User: The target is a protein of the MGMT family from the Cyanobacteriota/Melainabacteria group, and the design is a 63-residue minibinder.

Target: MTLPAKVKKSKNLSPFEHVYEIVRKIPRGKVCTYGEISRRMNKRLSAAAVGWAMNALGNEKTVSKYNSDNVPWHRVINSKGKLSTHHESAELGDDGRPFKLQRVLLEKEGVRFGRDESIDLNEFLWTE

Starting binder: SNKLDLENLTDDDKEVLEEHGMNVEKLKDKKTRDRIREEMAKKAKGGRISYGEIFEVLKMVLS

A model of the two together, with the target as the first chain:
Amino acid sequence: MTLPAKVKKSKNLSPFEHVYEIVRKIPRGKVCTYGEISRRMNKRLSAAAVGWAMNALGNEKTVSKYNSDNVPWHRVINSKGKLSTHHESAELGDDGRPFKLQRVLLEKEGVRFGRDESIDLNEFLWTE
Amino acid sequence: SNKLDLENLTDDDKEVLEEHGMNVEKLKDKKTRDRIREEMAKKAKGGRISYGEIFEVLKMVLS
């Protein structure tokens, strides 16, 4: 019996797992948009459903190999170059607001924000 | 903007919604789709609504 030399595993991933694997590939200091992630998964999910995957990341009630420690969720932004919420922020409320943390994490990686609080996608968008 | 095209959800989009307890067959009904649009408009601030807020509206109407 001969095993294949390489086997692609992306087809065996759930739709959300497929999102997290793409997000894990975004380099430090670069960003990607929800729509570009949808495009990279051959539109398996709409951009909205990619957003739902990012909101579900870190859900303490699900057992998953993907979490906020091993998926760089902070590198995913909207198509206007602005930050978006990846967690249910309204019920948690306070200083735990996701976009303040997201901005800090991106700035630590060298990503710059303009005066309108947007990121220059021409400079920072992951193009590989 | 964070828009959702209720009439052009992908098969995997629908599977995700069903896995979260939503009856996607209700989307065939125009009154249901109109209610979703109304609820999203209520939550929108300055024409903006997050994907998480969209998901909560879907759960409210389709569960």

Where do they meet?

Reply: The site combines a nonpolar surface, including target Pro15, Phe16, Tyr34 and Trp52, with a loop carrying Arg44 and Ser46. Binder Leu4, Leu17, Phe55 and Leu58 gather around Trp52, with Tyr51 alongside, while binder Thr10, Asp12 and Asp13 make polar contacts with the loop. Every structure here is computed, and every binding outcome is inferred from those structures, without measurement.

User: What happens with Asn2→Asp, Arg48→Lys and Tyr51→Phe?

Reply: Predicted affinity increases, and this variant becomes the current lead. In the binder's loops, Asp2 gains a hydrogen bond to target Ser79, and Lys48 settles against target Thr85, though near the like-charged Lys80. In helix 4, Phe51 keeps tyrosine's contacts with target Tyr34, Ala47, Ala48, Gly51 and Trp52, and Glu53 gains a hydrogen bond to target His86. No single change can take the credit.

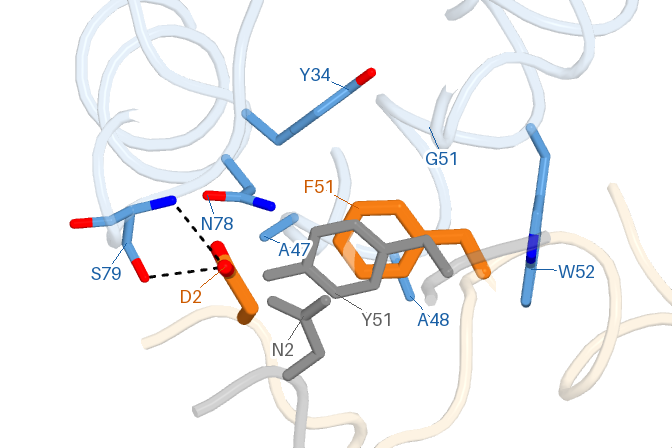
Tyr51→Phe and Asn2→Asp, with old side chains gray, new ones orange and target residues, including Tyr34, Trp52 and Ser79, blue. Throughout, dashed lines are the polar contacts of just the one model drawn; some don't hold up in repeat predictions, and the text doesn't count them.

User: From that lead, what about Asp2→Met, His20→Phe and Lys45→Asn?

Reply: The model makes this variant much less likely to bind. Phe20 in helix 1 reaches target Phe16 and Ala56, but the two loop changes give up contacts with target Ser79 and His86, and the binder shifts. The losses may outweigh the new packing.

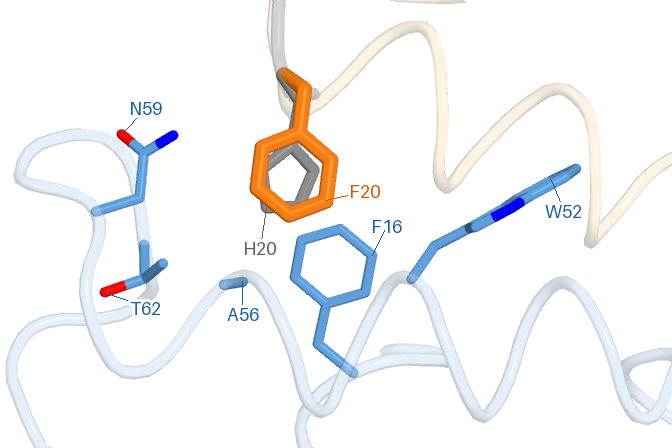
His20→Phe near target Phe16 and Ala56, with the old binder overlaid on the new pose.

User: And Lys48→Asp, Ser50→Ala and Phe51→Asp?

Reply: Predicted affinity decreases sharply. Of the phenyl ring's target partners, Asp51 keeps only Gly51. Binder Ala50 now rests on target His86 and His87, but binder Lys45 and Glu53 let go of His86. Putting a charge on a largely nonpolar patch is a plausible cause, though it is not isolated.

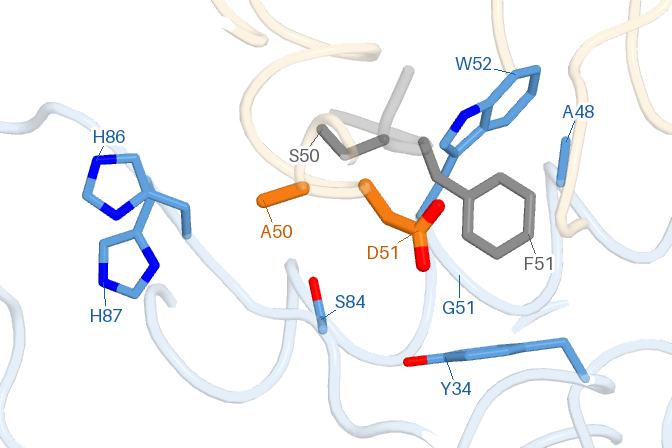
Phe51→Asp and Ser50→Ala beside target Tyr34, Gly51, His86 and His87.

User: What does Asp12→Asn do alone?

Reply: It greatly decreases predicted affinity. Asp12, in helix 1, lies against target Pro15 and Arg44 and forms a salt bridge with the arginine. Asparagine is similar in size but neutral, and makes only a hydrogen bond to that residue's backbone, suggesting that the charge matters.

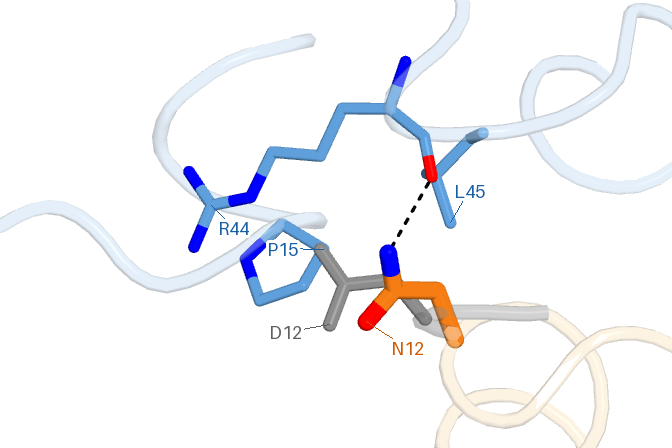
Asp12→Asn with target Pro15, Arg44 and Leu45.

User: How about Ala44→Ser?

Reply: Predicted affinity is essentially unchanged, so the change is not kept. Neither side chain at this loop position touches the target consistently.

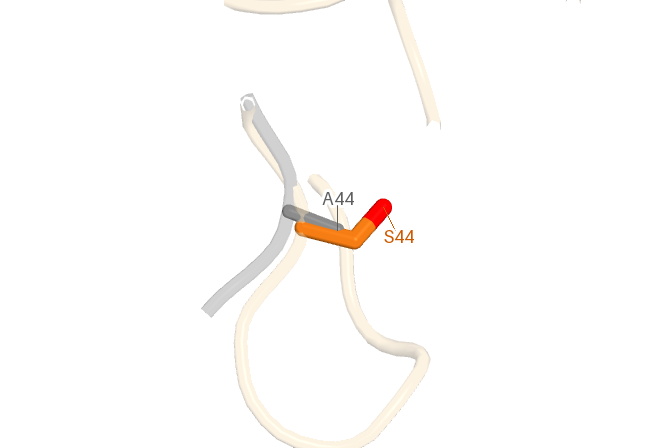
Ala44→Ser, with no target residue close enough to draw.

User: What of Asp2→Ser, His20→Tyr and Glu53→Gln?

Reply: Binding becomes far less likely, by the model, which cannot place the binder reliably. In the lead, Asp2 and Glu53 hydrogen-bond to target Ser79 and His86. Disturbing those bonds may contribute, but the three changes cannot be separated here.

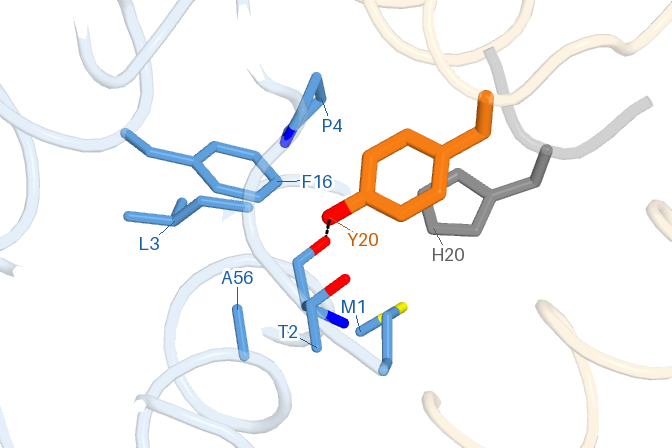
His20→Tyr near target Phe16, Ala56 and the target's N-terminus.

User: What about Phe51→Val, Phe55→Trp and Leu58→Trp?

Reply: There is a large decrease in predicted affinity, and no dependable arrangement of the complex. These helix 4 positions normally cover target Trp52 and the patch beside it. Shrinking one side chain while enlarging two probably spoils the fit, even though all remain hydrophobic.

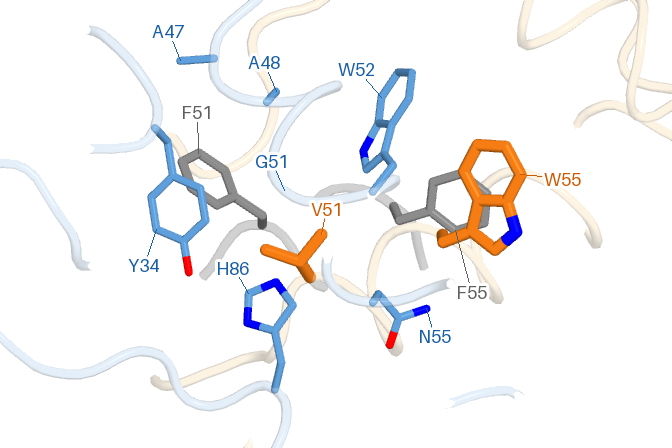
Phe51→Val and Phe55→Trp around target Tyr34, Gly51 and Trp52.

User: And Leu4→Phe, Glu19→Val and Glu53→Leu?

Reply: This variant is much less likely to bind, by the model, and its placement is uncertain. In the lead, Leu4 only grazes target Ser46, Ala48 and Trp52, and Glu19 has no lasting contact. Leucine cannot make Glu53's side-chain hydrogen bond to target His86, which may be part of the cost.

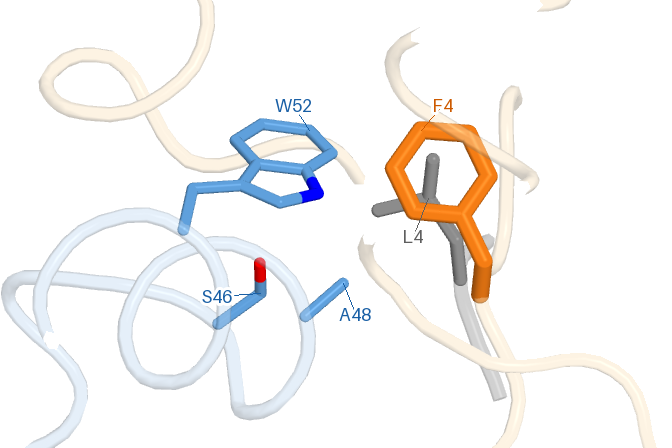
Leu4→Phe overlaid on the earlier pose, beside target Ser46, Ala48 and Trp52.

User: How do Asp2→Thr, Leu17→Met and Phe55→Trp fare?

Reply: Predicted affinity falls steeply. Thr2 loses the hydrogen bond to target Ser79. Met17 and Trp55 still touch target Trp52, and helix 1 even gains contacts with target Pro15 and Phe16, although binder Thr10 stops packing against target Arg44. The contacts alone do not explain so large a drop.

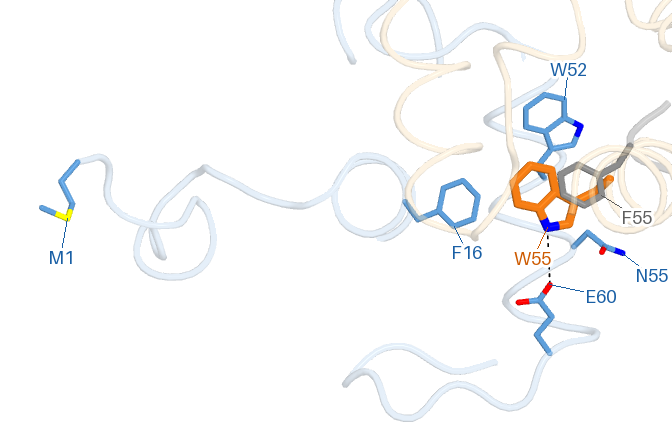
Phe55→Trp with target Phe16, Trp52 and Asn55.

User: What about Leu4→Val?

Reply: Predicted affinity decreases. The shorter loop residue sits against target Ala48 but no longer brushes Ser46 or Trp52. Elsewhere, binder Thr10 loses its packing against target Arg44, while binder Lys48 gains a backbone hydrogen bond to target His86. Leucine's reach may help seat this loop.

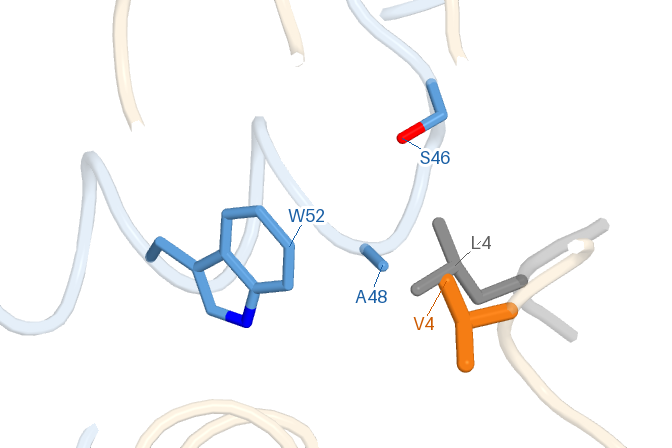
Leu4→Val beside target Ser46, Ala48 and Trp52.

User: And Asp12→Val?

Reply: By the model, it is far less likely to bind, and no trustworthy pose emerges. Valine cannot form the salt bridge to target Arg44. Together with the asparagine result, this points to a need for negative charge here.

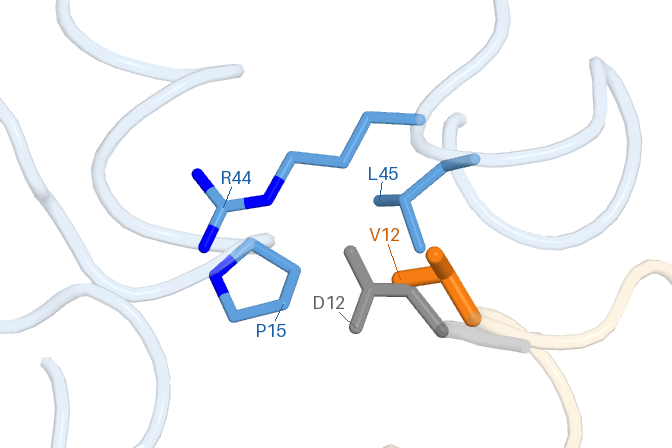
Asp12→Val with target Pro15, Arg44 and Leu45.

User: What does Glu53→Asp do?

Reply: It lowers predicted affinity. The charge stays, but the hydrogen bond to target His86 disappears, as does binder Lys45's contact with that histidine. Aspartate, one methylene shorter, probably cannot reach, and the packing gained elsewhere does not appear to compensate.

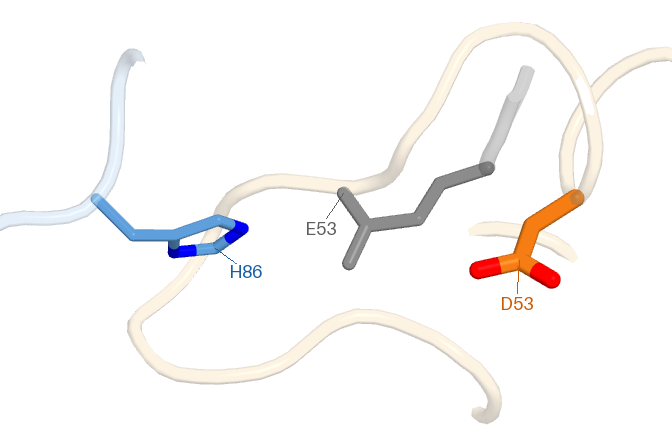
Glu53→Asp and target His86.

User: What about Thr10→Gln, Leu17→Ile and Lys48→Pro?

Reply: The model finds binding much less likely and gives no convincing placement. The original residues touch target Arg44, Trp52 and Thr85 respectively, so three parts of the interface change at once. Proline could also constrain its loop, but the cause is unresolved.

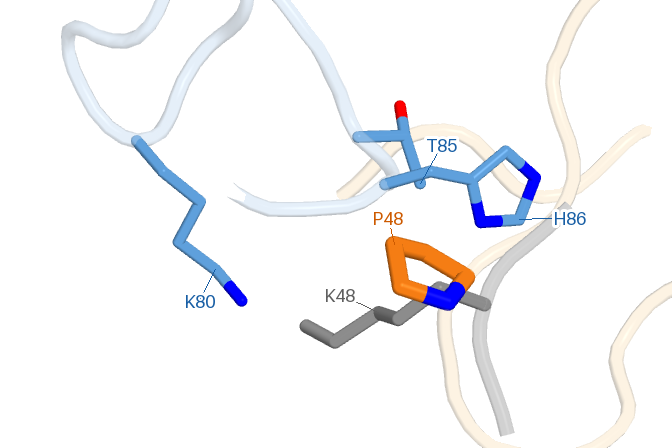
Lys48→Pro overlaid on the earlier pose, near target Lys80, Thr85 and His86.

User: And Leu17→Phe by itself?

Reply: Predicted affinity decreases greatly. Leu17 packs from helix 1 onto target Trp52, whereas with phenylalanine the binder has no well-defined position. The larger, rigid ring likely fits poorly among the side chains surrounding the tryptophan.

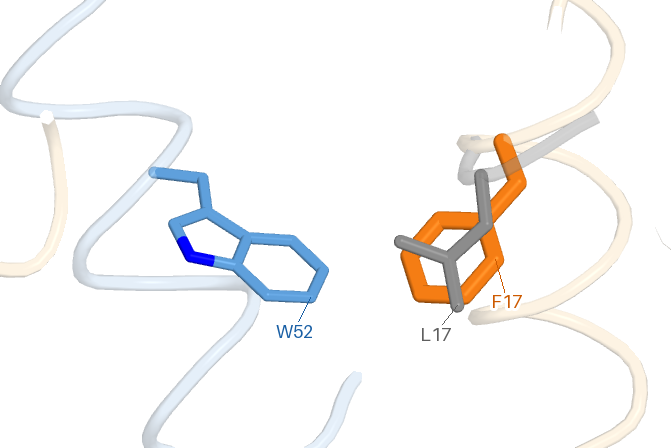
Leu17→Phe next to target Trp52.

User: How about Phe55→Met?

Reply: This variant is less likely to bind, by the model. Methionine still contacts target Trp52, though binder Lys45 loses touch with target His86. A flexible chain may cover the indole less well than a flat phenyl ring does.

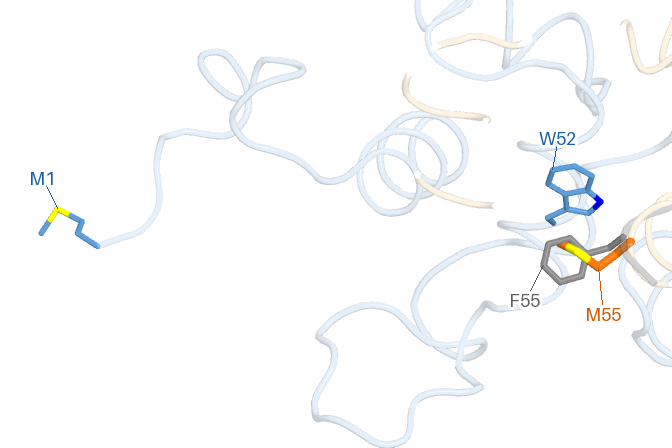
Phe55→Met with target Met1 and Trp52.

User: What does His20→Tyr do alone?

Reply: Predicted affinity increases, making this the current lead. Histidine has no consistent partner, while tyrosine lightly touches target Phe16 and Ala56, perhaps extending helix 1's nonpolar contact. The earlier loss in a variant containing Tyr20 therefore probably comes from its companion changes or from the combination.

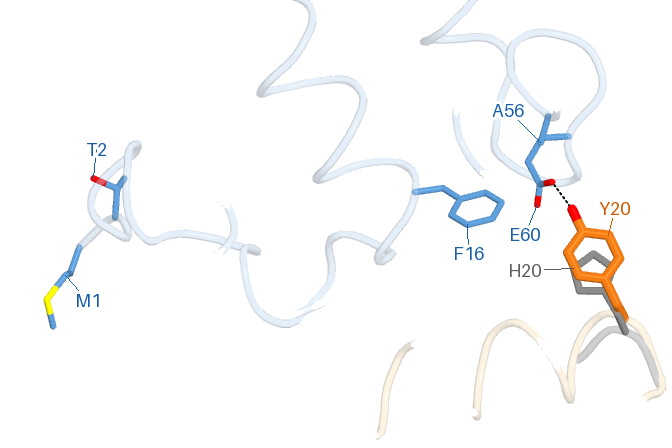
His20→Tyr near target Phe16, Ala56 and Glu60.

User: From that lead, what about Asp13→Glu?

Reply: The model rates it more likely to bind, and the change is kept. Glu13, in helix 1, preserves the hydrogen bonds to target Ser46's backbone and side chain, and now packs against Leu45 instead of Ser46. Binder Val16 also gains contact with target Pro15. The extra methylene may let the helix sit more comfortably against the target loop.

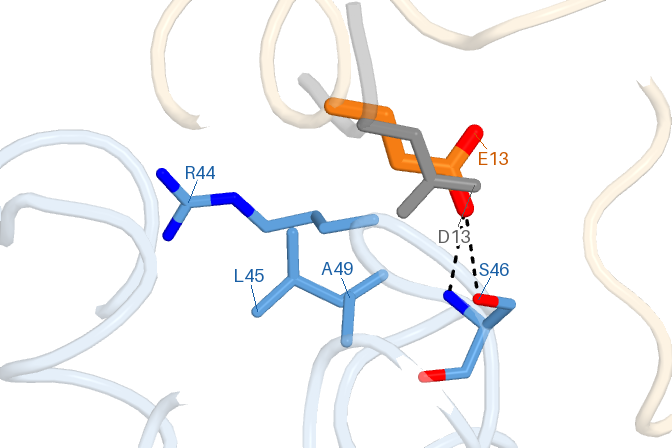
Asp13→Glu with target Arg44, Leu45, Ser46 and Ala49.

User: Which design is best overall, and what does this target want?

Reply: The best carries Asn2→Asp, Asp13→Glu, His20→Tyr, Arg48→Lys and Tyr51→Phe. Its predicted affinity is far above that of the start, and its interface is modelled with confidence.

Final binder: SDKLDLENLTDDEKEVLEEYGMNVEKLKDKKTRDRIREEMAKKAKGGKISFGEIFEVLKMVLS

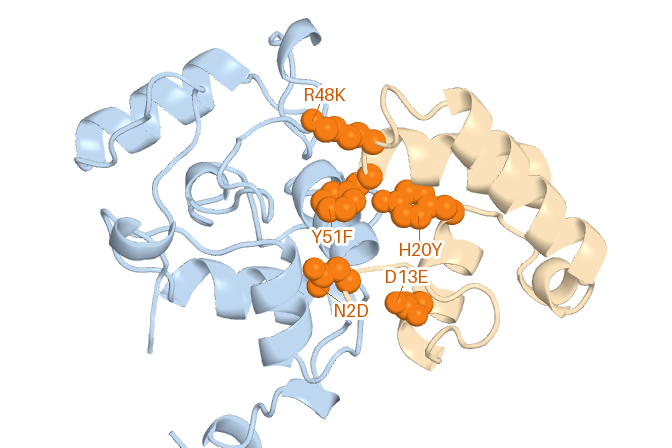
The final complex, with the target pale blue, the binder pale orange and side chains that differ from the start as orange spheres.

The predictions favor a closely fitted hydrophobic cluster around target Trp52, formed by binder Leu17, Phe55 and Leu58, with an aromatic ring at position 51 over target Tyr34, Ala47, Ala48 and Gly51. Binder Val16 and Tyr20 extend this surface to target Phe16, and leucine is preferred to valine at position 4.

At the polar edges, they favor binder Asp12 for the salt bridge to target Arg44, with Thr10 bonding to that arginine's backbone. Glutamate does better than aspartate at both binder position 13, facing target Ser46, and position 53, facing target His86.

They argue against neutralizing binder position 12, putting phenylalanine at 17 or methionine at 55. A small or charged residue at 51, tryptophan at 55 or 58, and replacing Asp2 also look unfavorable, though that evidence comes only from combined changes.